The target was an acyl carrier protein from Kribbella. Its site was a mostly helical surface, with exposed aromatic and aliphatic side chains bordered by glutamates.

Target sequence: MTNQALDQDDERDQDRDQDPKRKPEQERDQEQVRRIWSEVLGVECEPATTFFEAGGNSLAAFRILARVEAEFGVQLEVYELFEDPSAAEFAALIATAGQTR

Starting design, a 78-residue minibinder: HEEEEEEEEERELLRRMRRQLRVLSRIVKDDPDGGEAQELLRLAREALKRGNYSEFFEYVDKLIRLLAERRRARRRRR

All structures and binding outcomes here were predicted, with no affinity measurements behind them. The binder met the target through helices 1 and 3. A script chose the mutations, and each candidate was built on and compared with the current lead, initially the starting design.

The first candidate was F57L/R71T. On helix 3, F57 lay against target L59 and F62, with a backbone hydrogen bond to S58, while R71 formed a salt bridge with target E83. The predicted effect was negative. Leucine kept the same partners, but threonine hardly reached E83, so the lost charge pair may have contributed.

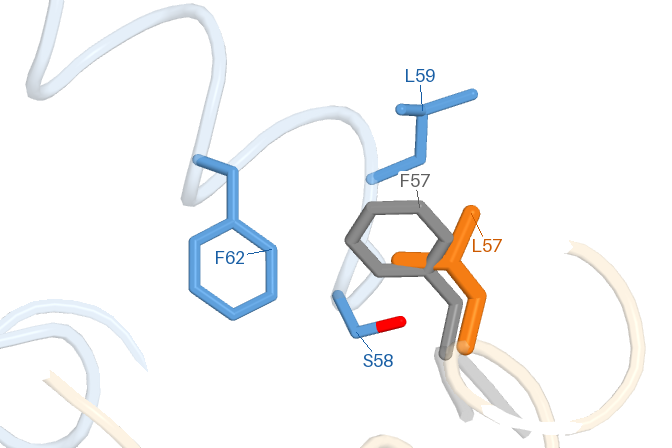
Binder F57L beside target S58, L59 and F62, with the old side chain gray, the new one orange and target residues blue. These views use one predicted model apiece and draw its polar contacts as dashes; only those that persist from model to model count as bonds in the text.

L13V/Q20N changed helix 1. L13 had no stable contact, whereas Q20 touched target F62 and V78 and hydrogen-bonded to E77 and the V78 backbone. Predicted binding was much weaker. V13 only grazed the target, and N20 kept everything except the E77 bond, probably because asparagine is one carbon shorter.

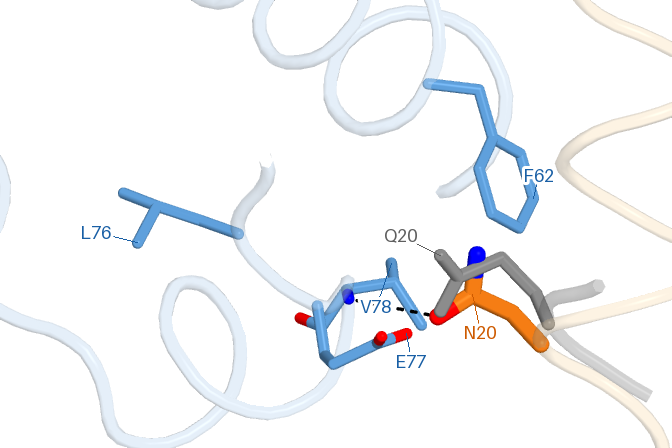
Q20N with target F62, L76, E77 and V78.

R19M/V23A replaced an arginine that brushed target Q75 and a valine resting on target E77 and Y79. The pair was predicted to be harmful. M19 stayed marginal, A23 lost Y79 and scarcely met E77, and binder Q20 lost its E77 bond. Alanine seemed too small to cover this patch.

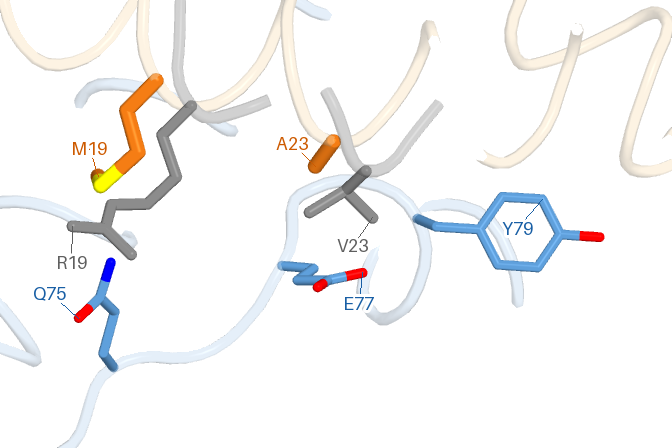
R19M/V23A near target Q75, E77 and Y79.

In R16F/Q20F, aromatic rings replaced the hydrogen-bonding Q20 and R16, which lay across target F62 and A66 and paired with E69. Predicted binding weakened. F16 retained only F62, F20 met target S58 and V78, and binder F56 and F57 both left F62. Rings cannot supply the original polar bonds, and their bulk may have disturbed nearby packing.

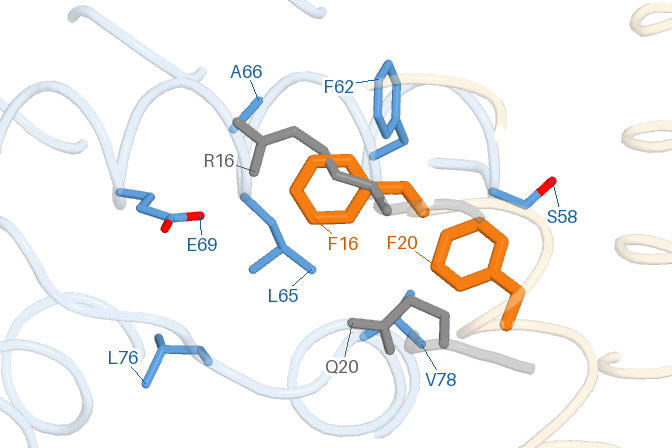
R16F/Q20F among target S58, F62, A66, E69 and V78.

F57Y/R65H altered the ring on target L59 and F62 along with R65, which touched target F52 and F82 and hydrogen-bonded to the G56 backbone. It had a negative predicted effect. Y57 kept its contacts and added packing on target S58, while H65 held only F52, making the shorter histidine the likelier cause.

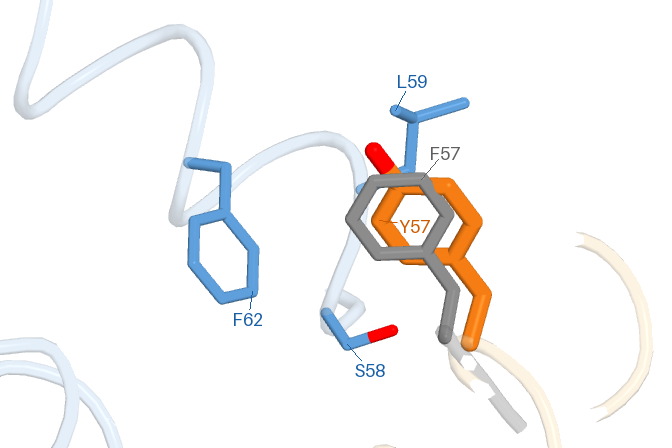
F57Y beside target S58, L59 and F62.

M17A/Q20N changed two residues that met target F62, with Q20 also bonding to E77 and V78. This was predicted to be very harmful. Both replacements still reached F62, but the E77 bond disappeared and binder F56 lost F62. Shortening both side chains plausibly loosened the fit around that ring.

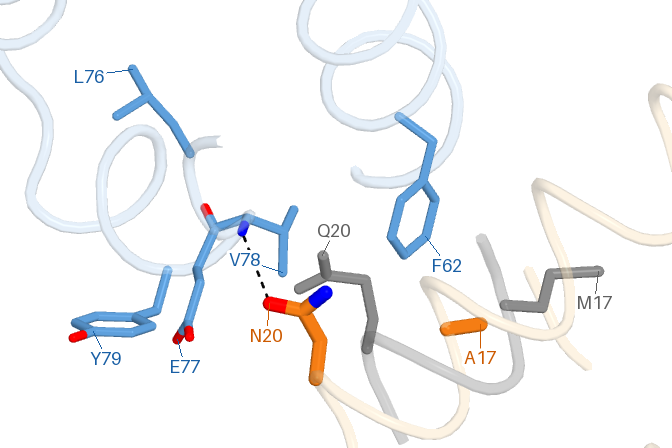
M17A/Q20N with target F62, E77, V78 and Y79.

Next came M17W/R65L, at the methionine on target F62 and the arginine spanning target F52, G56 and F82. Predicted binding was far weaker. The binder could not be placed reliably, so no contacts explained the result. Crowding by tryptophan and loss of arginine's reach were both possible.

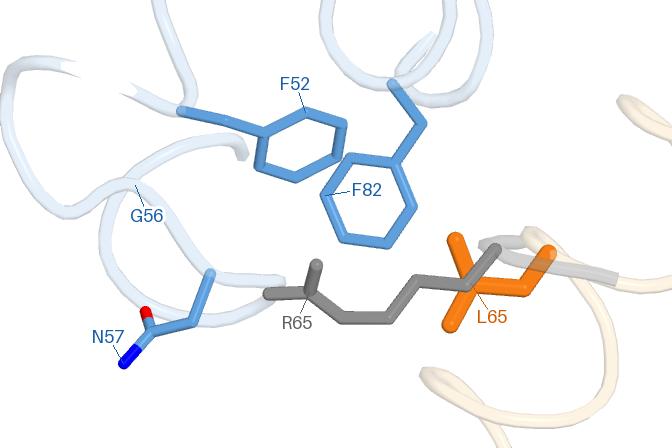
R65L with target F52, G56, N57 and F82.

R19Y/R65K exchanged the same arginine and the one skimming target Q75. The predicted effect was strongly negative. Y19 remained peripheral, and K65 kept target F82 but lost F52 and G56. Binder Q20, D61 and I64 also shed contacts. Positive charge alone apparently could not replace arginine's broad, flat tip.

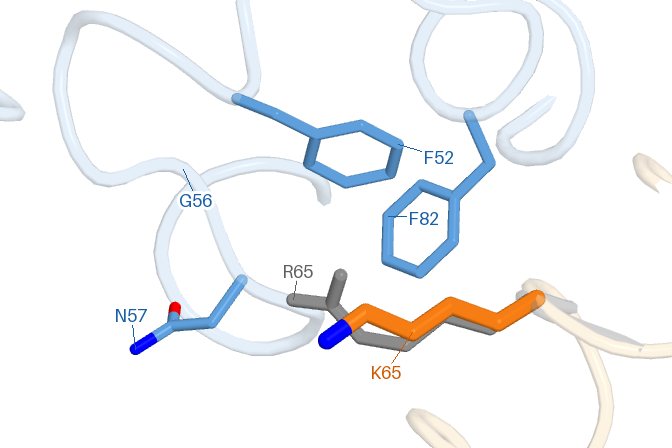
R65K near target F52, G56, N57 and F82.

F57W/A68V enlarged the ring over target L59 and F62 and the alanine against target F82. Binding was predicted to be weaker. W57 kept its partners, V68 met target Y79 instead, and the binder's links from Q20 to E77, F56 to F62 and R71 to E83 suffered. The added bulk may have shifted the helices on the target.

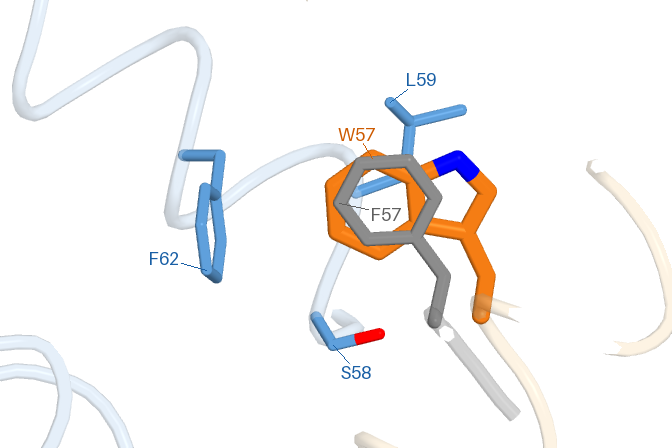
F57W beside target S58, L59 and F62.

V23I/R65M involved the valine on target E77 and Y79 and, again, the arginine on target F52, G56 and F82. The combination was predicted to be highly harmful. No dependable bound arrangement emerged. Earlier replacements of R65 cast suspicion on the methionine, though the two mutations were not separated.

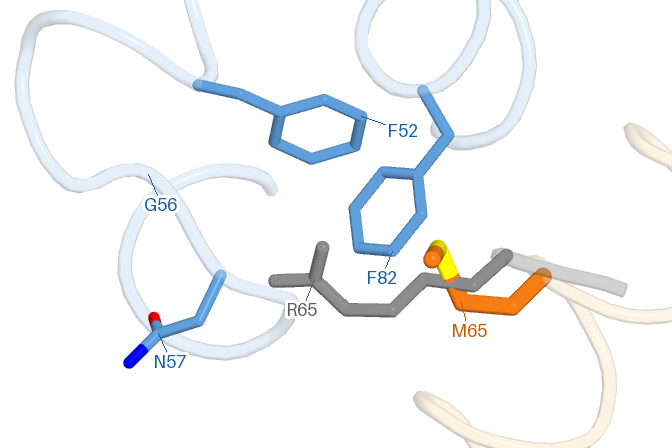
R65M with target F52, G56, N57 and F82.

H1S/I64V changed the binder's first residue, which had no lasting target contact, and an isoleucine seated against target V78, Y79 and F82. The predicted effect was positive, and this candidate became the current lead. S1 stayed free and V64 kept the same partners. The contacts did not explain the gain, although valine may have fitted more comfortably.

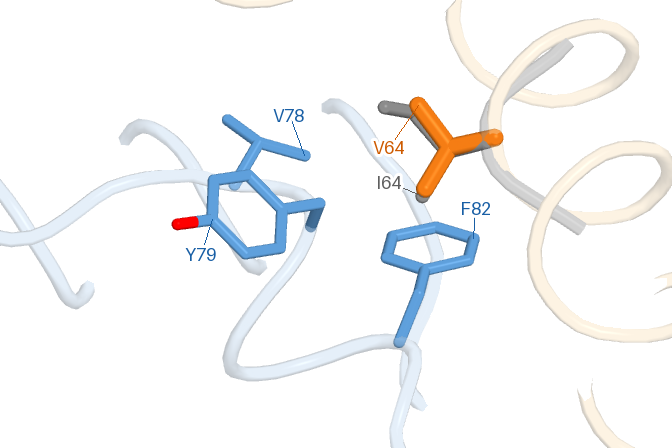
I64V against target V78, Y79 and F82.

On that background, Q20N/I27R altered the glutamine bonded to target E77 and V78 and an isoleucine lying on target Y79. Predicted binding became much weaker. R27 still met Y79, but N20 kept only its packing on target F62, and binder R19 lost a salt bridge it made to E77 in the current lead. The missing polar bonds were a likely cause.

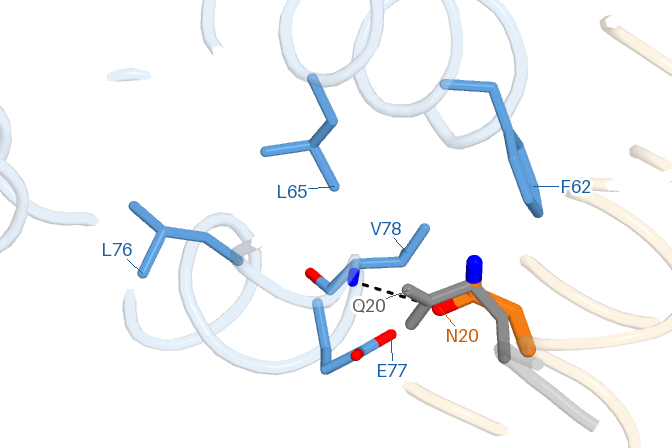
Q20N among target F62, L65, L76, E77 and V78.

I27R/F57L replaced hydrophobic contacts with target Y79 on helix 1 and with target L59 and F62 on helix 3. A large negative effect was predicted. R27 touched and hydrogen-bonded to Y79, and L57 kept its partners, but binder R19 again lost E77. The new bond evidently did not compensate, perhaps because leucine also offered less surface than a ring.

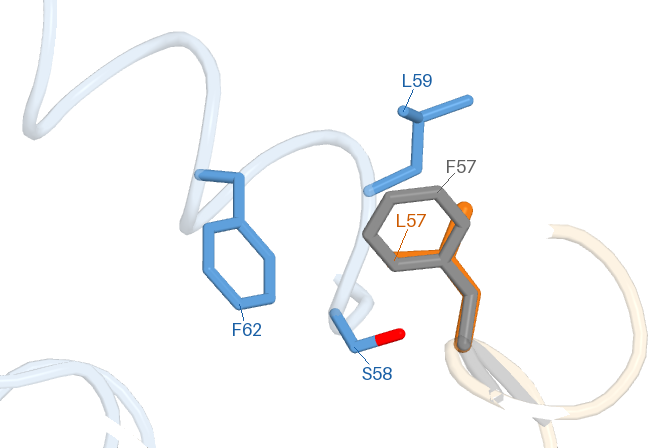
F57L with target S58, L59 and F62, the old binder laid onto the new pose.

R16M/D61I removed two charges. R16 touched target A66 and paired with E69, while D61 lay against target S58 and F82 and hydrogen-bonded to the S58 backbone. The mutations were predicted to be very harmful. The model gave no trustworthy pose to inspect, but neither hydrophobic replacement could have reproduced those polar interactions.

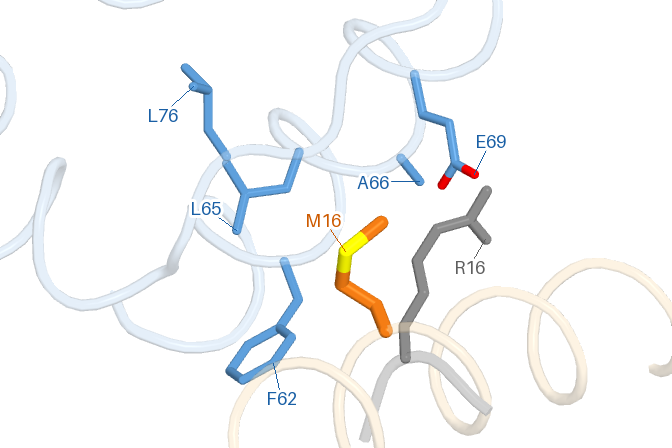
R16M with target F62, L65, A66 and E69.

F57Y/R72K revisited the ring on target L59 and F62 and changed an arginine that hydrogen-bonded to the target F82 backbone. It was predicted to be helpful, and both mutations joined H1S/I64V in the current lead. Y57 preserved its contacts, K72 had no steady partner, and binder R16 regained packing on F62. A better fit around F62 was plausible, and the result suggested that R65H had been the liability in F57Y/R65H.

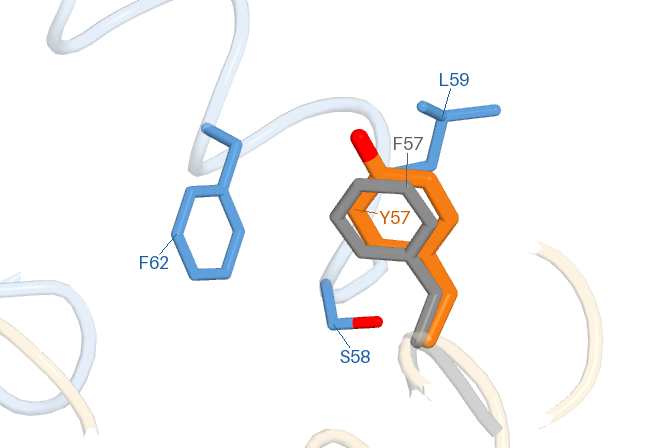
F57Y against target S58, L59 and F62.

I27R/A68V changed the isoleucine on target Y79 and an alanine that now only grazed target F82. Predicted binding was weaker. Yet R27 hydrogen-bonded to Y79, V68 met target Y79, F82 and E83, and binder Q20 gained contacts with target L76 and E77. These additions left the decline unexplained, and showed that more contacts need not mean a better prediction.

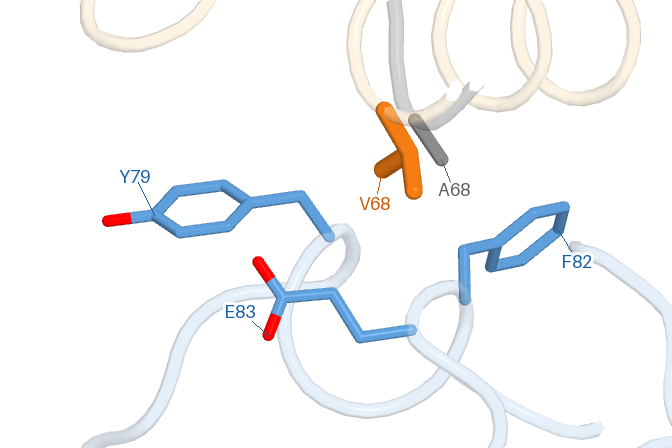
A68V near target Y79, F82 and E83.

F56L/R71Q replaced a ring resting on target F62 and an arginine that lay on target Y79 and paired with E83. The predicted effect was sharply negative. L56 made no stable contact, Q71 barely reached E83, and binder R16 lost F62. Poorer coverage of F62 and the missing salt bridge probably both mattered.

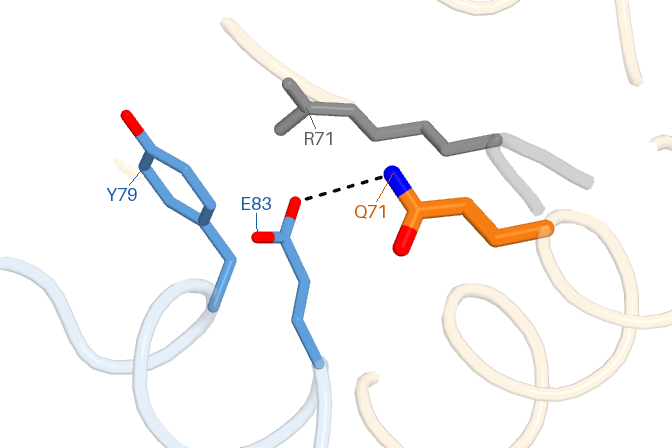
R71Q with target Y79 and E83.

The best design overall carried H1S/F57Y/I64V/R72K. Its predicted binding was far stronger than that of the starting design, and its interface was modelled with confidence.

Final sequence: SEEEEEEEEERELLRRMRRQLRVLSRIVKDDPDGGEAQELLRLAREALKRGNYSEFYEYVDKLVRLLAERRKARRRRR

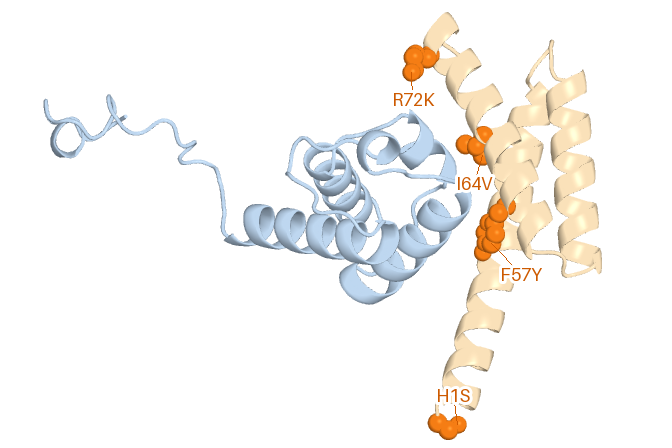
The whole final complex, with the target pale blue, the binder pale orange and side chains that differ from the start as orange spheres.

The predictions favored a binder that covered two hydrophobic patches and made polar bonds around them, although mutations always came in pairs, so preferences at single positions remained inferences. Target F62 was best enclosed by binder R16, M17, Q20 and aromatic rings at 56 and 57, with tyrosine at 57 in the best design. The target's V78, Y79 and F82 suited medium-sized aliphatic side chains, namely binder V23, I27 and V64, with a small alanine nearby at 68.

Among the binder's polar residues, the predictions favored glutamine at 20 to reach both target E77 and the V78 backbone, aspartate at 61 for the target S58 backbone, and arginine at 65 across target F52 and F82. Arginines at 16, 19 and 71 matched target E69, E77 and E83, respectively. The predictions went against candidates that replaced binder Q20 or R65, removed those salt bridges, put arginine at 27 or valine at 68, or traded the ring at 56 or 57 for leucine.